Side-chain replacements in a minibinder against a DNA-binding protein

Target, a DNA-binding protein (possibly a single domain of it): MDYMTLKEASEKWGVTPRRINYYCAGGRIPGAVKMATIWLIPKDAEKPSDRRRRKRGDVCDKDCNM

Starting minibinder: SPSPAEKAKKIREIAPKLKEILKKVKAKKKEKGGKLSEEDLSELALKFLKAASGLPKHAMPGAIALFDRVVAGKEDDIDGALRRVVAKALQ

Modelled complex:
């Protein structure tokens, strides 16, 4: 598995490193790992969606409740 | 899928790679008066995580915690700590 730094993810997605840090801390980037004081992100990770843009419905309604 | 003996061999081959990276963390800290630059930390963390990703998932938290302790200067026995990571991985 290849990883990238917050700086690399910032350049790839056009998002500030601070916002990517919020994504990582919020668990919004699957596979992201904190190593000491830095986050490392899988290179094949997708940019998290905007919260107000959670399209495709909230189809995981009744049966997705765990 | 690999046999238990093949998995164990791969795990034991990963440990020396992790050790060398941890030794480099300590050496870099010594060069810099006890602290790593963000660039050095990023390089070493990427190498460490790439090597450690060959371990079973249940061993990953211990390996990462070991890296964190070495970066923080809180690990005096890297060989002993790595033996424990390997033992966990073989479970």
């Amino acid at each position: 598995m290849d990883y990238m730094t917050l700086k690399e993810a910032s350049e790839k997605w056009g998002v500030t490193p601070r916002r990517i840090n919020y994504y990582c801390a919020g668990g919004r980037i699957p596979g992201a790992v904190k190593m000491a004081t830095i986050w490392l992100i899988p290179k094949d990770a997708e940019k998290p969606s905007d919260r107000r843009r959670r399209k495709r419905g909230d189809v995981c309604d009744k049966d997705c409740n765990m | 899928s690999p046999s238990p003996a093949e998995k164990a061999k791969k795990i034991r081959e990963i440990a020396p790679k992790l050790k060398e990276i941890l030794k480099k963390v300590k050496a870099k800290k010594k060069e810099k008066g006890g602290k790593l630059s963000e660039e050095d930390l990023s390089e070493l963390a990427l190498k460490f995580l790439k090597a450690a990703s060959g371990l079973p998932k249940h061993a990953m938290p211990g390996a990462i915690a070991l890296f964190d302790r070495v970066v923080a200067g809180k690990e005096d026995d890297i060989d002993g700590a790595l033996r424990r990571v390997v033992a966990k991985a073989l479970q």

All structures and binding effects described here were computed, not measured, and would need experimental confirmation.

(1) The first candidate changed Phe67 to Leu in helix 3 of the starting binder, which served as the initial template. Phe67 had rested against target Met35. The replacement left a far weaker predicted binder and was discarded. No reliable bound arrangement emerged, so the new contacts were unknown, but the smaller side chain may have been a poor substitute for the aromatic ring.

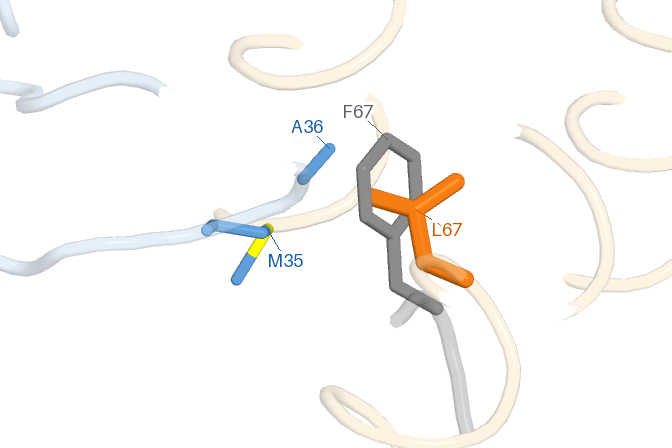
Binder Phe67 to Leu, with the old side chain in gray, the new one in orange, and target Met35 and Ala36 in blue. Throughout, dashed lines are the polar contacts of just the one model drawn; the text goes by what most predictions agree on, which may be fewer bonds.

(2) Binder Phe67 to Ile altered the same contact with target Met35. Placed in the template, it shifted predicted binding unfavorably and was not kept. Ile67 touched target Met35 and Ala36, but binder Leu41, Ala45 and Ile64 lost their respective contacts with target Ile38, Met35 and Val33. The branched side chain probably changed how both helices sat on the target.

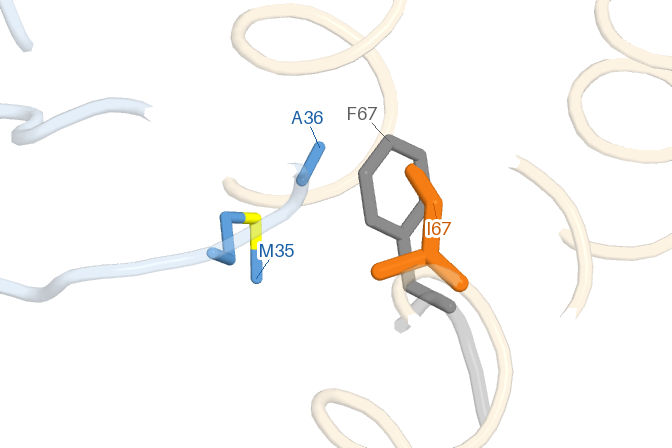
Binder Phe67 to Ile, beside target Met35 and Ala36.

(3) The binder was changed by Phe48 to Tyr in helix 2 and Met60 to Leu in helix 3. Phe48 had contacted target Met35, whereas Met60 had no persistent partner on the target. Enhanced binding was predicted, and this candidate became the template. Tyr48 still met target Met35, and Leu60 likewise made no lasting contact. The contacts neither explained the gain nor showed which replacement produced it.

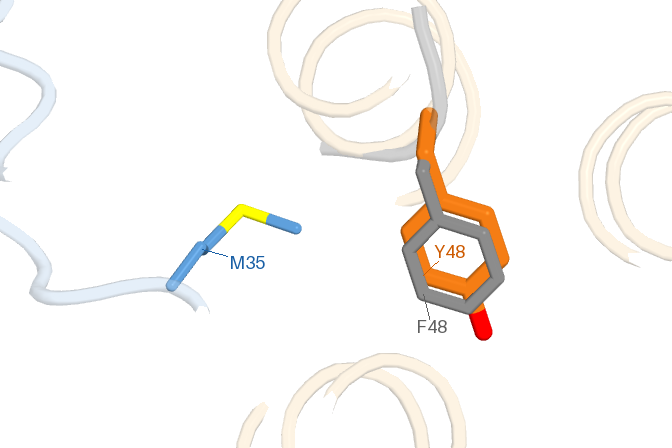
Binder Phe48 to Tyr, beside target Met35.

(4) Ala45 to Met and Leu46 to Val were combined in binder helix 2. Ala45 had touched target Met35, and Leu46 had covered target Tyr3, Met4 and Leu40. The pair rendered the modelled binder far less sticky toward the target and was dropped. Met45 reached target Met35, Ile38 and Leu40, but Val46 kept only target Tyr3. Binder Leu41 lost target Ala36 and Ile38, while binder Glu38 and Lys50 settled against target Ile38 and Asp2, respectively. Crowding at position 45, shorter reach at position 46, or both may have been responsible.

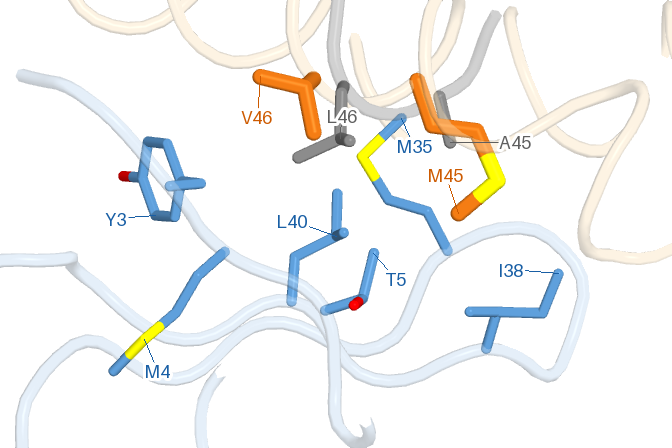
Binder Ala45 to Met and Leu46 to Val, with target Tyr3, Met4, Met35, Ile38 and Leu40.

(5) Leu41 to Phe and Ser53 to Thr were made in binder helix 2. Leu41 had lain against target Ala36 and Ile38, and Ser53 had grazed target Met1 and Tyr3. The replacements left a weaker predicted binder, so the template stood. Phe41 kept the same partners, Thr53 engaged target Tyr3, and binder Asp68 gained packing against target Ala36. These added contacts did not account for the decline.

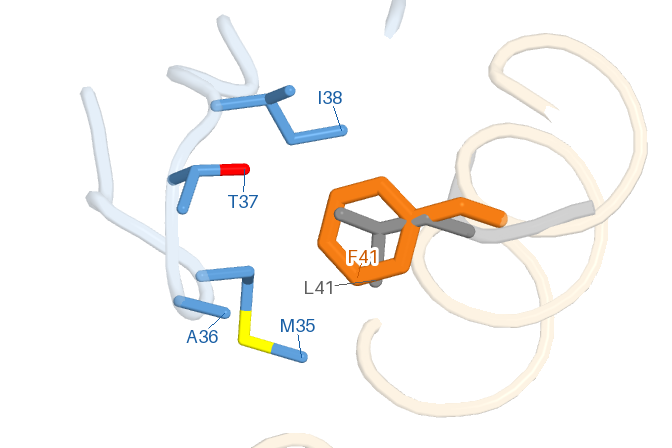
Binder Leu41 to Phe, near target Met35, Ala36, Thr37 and Ile38.

(6) Binder Ala45 to Leu was paired with Ser53 to Lys. Ala45 had adjoined target Met35, while Ser53 had only brushed target Met1 and Tyr3. In the template, the pair shifted computed binding very unfavorably and was set aside. The complex could not be modelled with confidence. Together with candidate 4, this suggested limited room at position 45, although neither candidate changed that position alone.

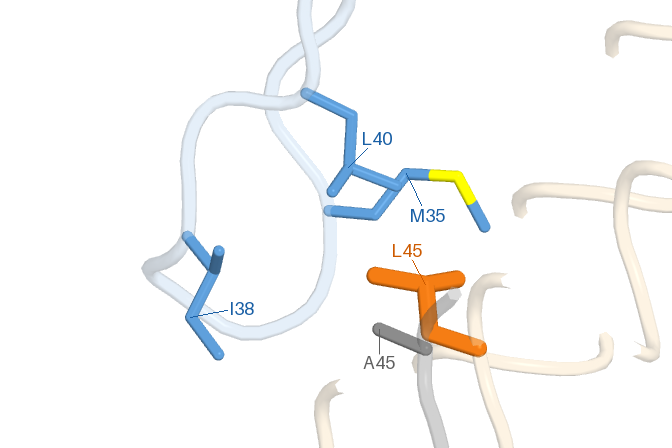
Binder Ala45 to Leu, with target Met35, Ile38 and Leu40.

(7) The binder was changed by Ser42 to Phe in helix 2, where the serine had scarcely reached target Thr5 and Ile38. A predicted enhancement followed, and the candidate became the template. Phe42 lay across Tyr3, Met4 and Thr5 of the target's N-terminal loop and Ile38 and Leu40 of a target strand. Binder Ala45 and Asp68 gained packing against target Leu40 and Ala36, respectively. The ring probably buried a largely nonpolar patch that serine had left open. This apparently outweighed the loss of the Lys50 salt bridge to target Asp2, the Leu46 contact with target Met4, and the Ile64 contact with target Val33.

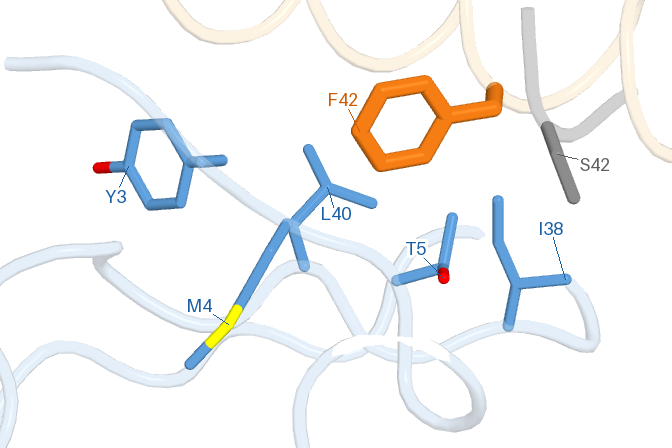
Binder Ser42 to Phe, with target Tyr3, Met4, Thr5, Ile38 and Leu40.

(8) Binder Phe67 to Arg replaced a ring that by then touched both Met35 and Ala36 of the target. It made the binder far less sticky in the prediction and was rejected. Arg67 retained only target Met35, and binder Leu41, Leu46 and Ile64 parted from target Ala36, Leu40 and Met35, respectively. A charged group was probably costly to bury against this nonpolar surface.

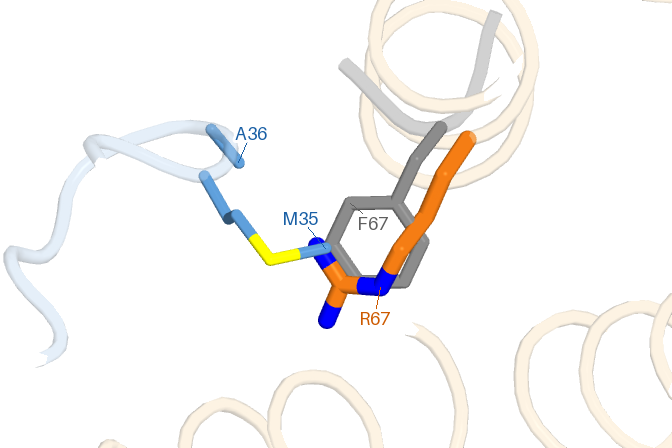
Binder Phe67 to Arg, beside target Met35 and Ala36.

(9) Leu46 to Ile and Lys50 to Glu were introduced in binder helix 2. Leu46 had contacted target Tyr3 and Leu40, and Lys50 had made marginal contact with target Met1. The pair left an about equally good predicted binder, and the template was retained. Both new residues reproduced the old contacts. The charge reversal may have been tolerated because this template already lacked the salt bridge to target Asp2.

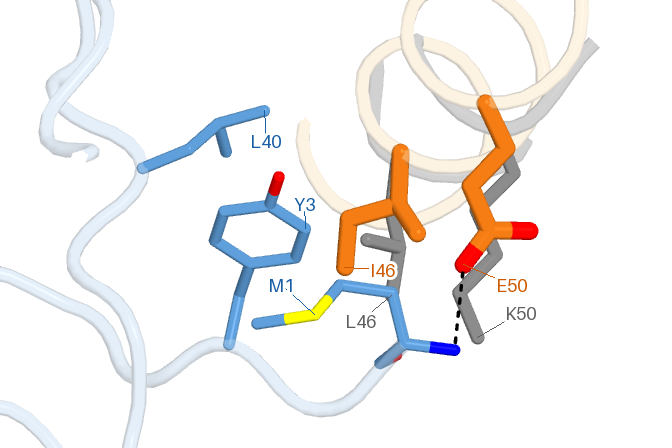
Binder Leu46 to Ile and Lys50 to Glu, with target Met1, Tyr3 and Leu40.

(10) Asp68 to Asn altered a residue of binder helix 3 that had packed against target Ala36 and hydrogen-bonded to its backbone. Placed in the template, it left predicted binding about where it was and was not adopted. Asn68 lost the packing but preserved the hydrogen bond, suggesting that this bond mattered more than the negative charge.

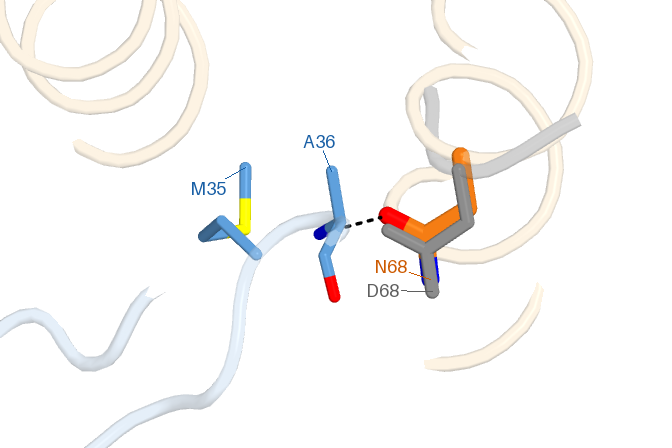
Binder Asp68 to Asn, near target Met35 and Ala36.

(11) The binder was changed by Leu46 to Tyr and Leu49 to Phe in helix 2. Both leucines had touched target Tyr3 and Leu40, and Leu49 had also met target Val33 and Met35. Computed binding was enhanced, and both replacements entered the template. Tyr46 lay against target Met1 and Tyr3 and hydrogen-bonded to target Asp2, while Phe49 kept the leucine's partners. Binder Phe42 gained target Met1 and Lys50 recovered its salt bridge, although binder Leu41 and Ala45 lost target Ala36 and Leu40, respectively. Closer engagement of the target's N-terminal loop or fuller packing by Phe49 could have supplied the gain.

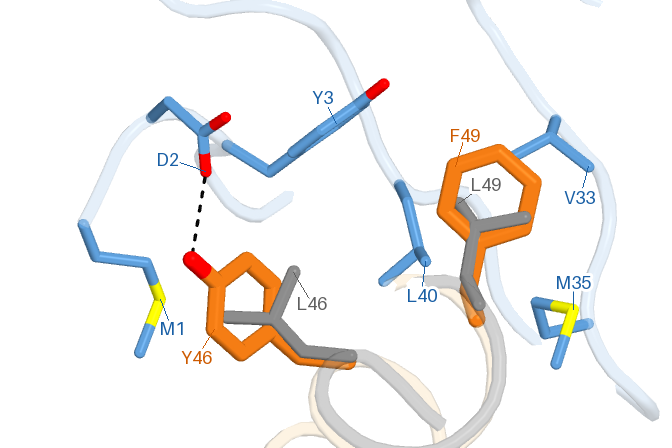
Binder Leu46 to Tyr and Leu49 to Phe, with target Met1, Asp2, Tyr3, Val33, Met35 and Leu40.

(12) Binder Leu41 to Asn accompanied Phe49 to Asp. Leu41 had touched target Ile38, and Phe49 had sat among target Tyr3, Val33, Met35 and Leu40. The pair was predicted to render the binder far less sticky and was not carried forward. No dependable binding geometry was found. Polar groups, particularly a carboxylate, probably suited these hydrophobic sites poorly, but the two effects were not separated.

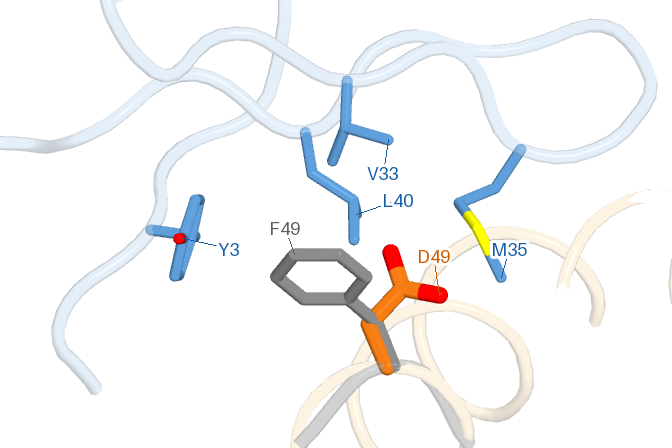
Binder Phe49 to Asp, overlaid on the template's pose, with target Tyr3, Val33, Met35 and Leu40.

(13) Binder Phe42 to Asn was combined with Asp68 to Gly. Phe42 had spanned target Met1, Tyr3, Met4, Thr5, Ile38 and Leu40, and Asp68 had bonded to the backbone of target Ala36. The replacements left a much weaker predicted binder and were discarded. Asn42 reached only target Thr5 and Ile38, and Gly68 hardly met target Ala36. Binder Tyr46 lost target Met1, while binder Ala45 gained target Ile38. Removal of the ring, the hydrogen bond or both was the likely cause, and glycine may also have loosened helix 3.

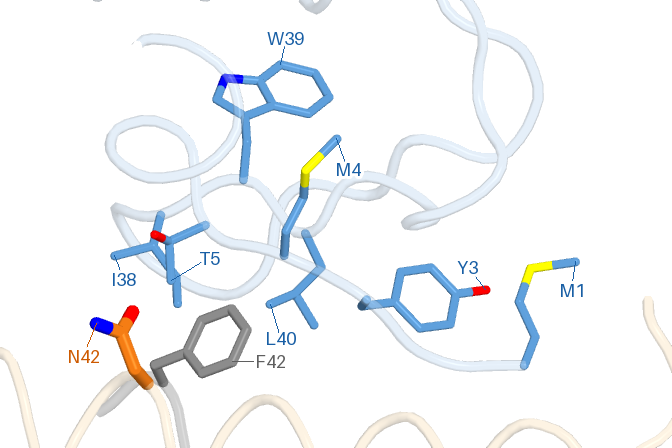
Binder Phe42 to Asn, with target Met1, Tyr3, Met4, Thr5, Ile38 and Leu40.

(14) Binder Tyr48 to Phe restored the starting residue at a position touching target Met35. In the template, it left computed binding essentially where it was, and Tyr48 was retained. Phe48 made the same contact, so the hydroxyl appeared dispensable here. This raised the possibility that Leu60 had contributed in candidate 3, although it was never tested alone.

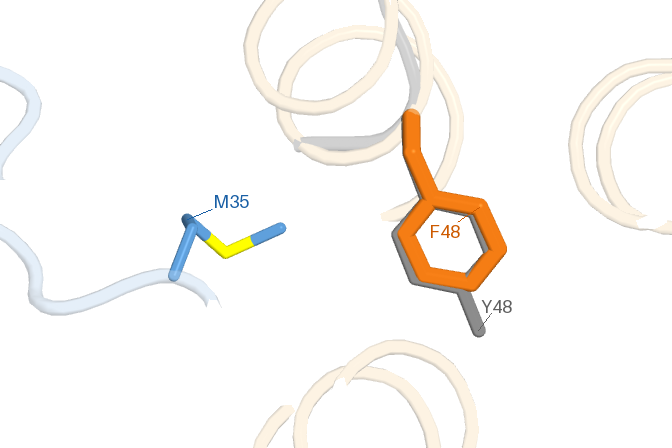
Binder Tyr48 to Phe, beside target Met35.

(15) The binder was changed by Leu41 to Asp and Ala45 to Phe, at positions that had contacted target Ile38 and Met35, respectively. Severe impairment was predicted, and the template stood. The candidate could not be placed reliably on the target. A charge beside target Ile38, excess bulk at position 45, or both may have prevented a close fit.

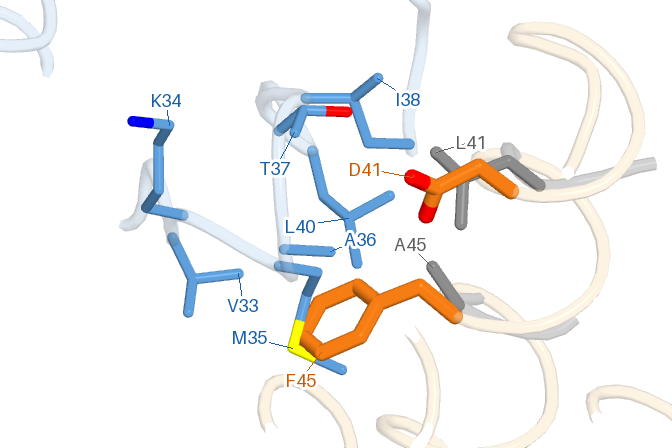
Binder Leu41 to Asp and Ala45 to Phe, overlaid on the template's pose, with target Val33 through Ile38 and Leu40.

(16) Binder Asp68 to Leu replaced the side chain that had hydrogen-bonded to the backbone of target Ala36. It rendered the modelled binder far less sticky and was rejected. The bound arrangement was too uncertain to assign contacts. Leucine resembles aspartate and asparagine in size, but its side chain cannot form hydrogen bonds, so it probably left a target backbone group without a partner.

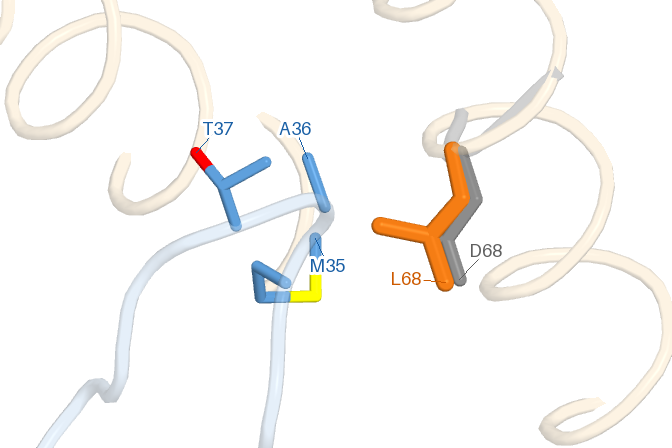
Binder Asp68 to Leu, overlaid on the template's pose, with target Met35, Ala36 and Thr37.

(17) Binder Lys50 to Tyr was paired with Ile64 to His. Lys50 had formed a salt bridge with target Asp2, and Ile64, in helix 3, had leaned on target Met35. The pair left a weaker predicted binder and was not kept. Tyr50 made no sustained target contact, while His64 still touched target Met35. The missing salt bridge or a more polar neighbor for the methionine may have explained the decline.

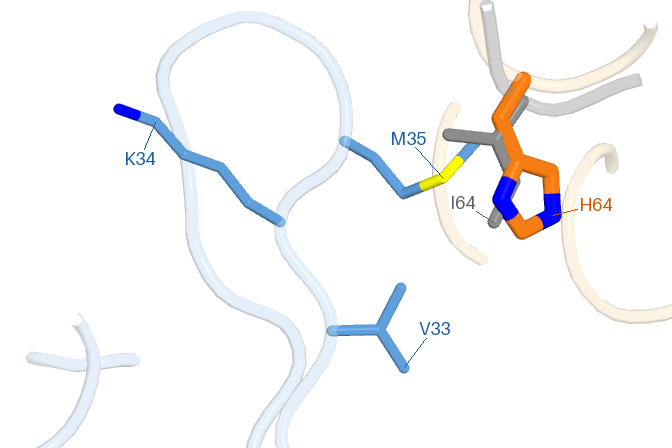
Binder Ile64 to His, near target Val33, Lys34 and Met35.

The best design was candidate 11, which carried Ser42 to Phe, Leu46 to Tyr, Phe48 to Tyr, Leu49 to Phe and Met60 to Leu. It was predicted to bind far better than the starting design, and its interface was modelled with confidence.

Final minibinder: SPSPAEKAKKIREIAPKLKEILKKVKAKKKEKGGKLSEEDLFELAYKYFKAASGLPKHALPGAIALFDRVVAGKEDDIDGALRRVVAKALQ

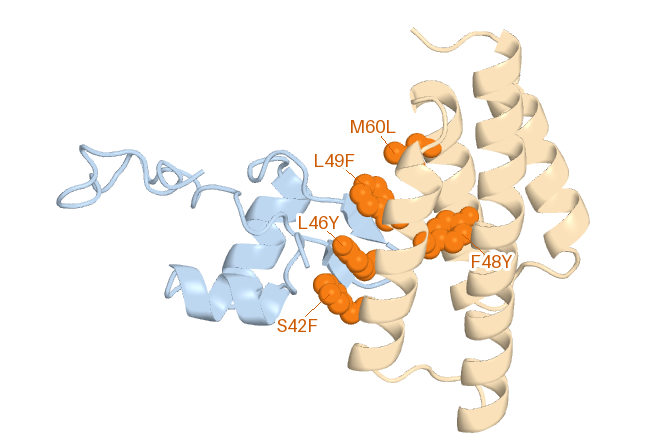
The final complex, with the target in pale blue, the binder in pale orange, and side chains differing from the start as orange spheres.

Overall, the predictions favored a hydrophobic, aromatic-rich binder face covering the target's strand residues Val33, Met35, Ile38 and Leu40 and extending onto its N-terminal loop. In binder helix 2, Phe42 linked these surfaces and gave the only gain traced to a single replacement. Tyr46 and Phe49 were favored as a pair, and either Phe or Tyr served at position 48. In helix 3, Phe67 was preferred over Leu, Ile and Arg beside target Met35. Position 68 called for a side chain able to hydrogen-bond to the backbone of target Ala36, such as Asp or Asn, and fared much worse as Leu. Binder Tyr46 and Lys50 provided polar partners for target Asp2.

On the less direct evidence of paired replacements, the predictions also favored keeping binder Ala45 small and Leu41 aliphatic, and avoiding polar or charged side chains at binder positions 41, 42, 49 and 64.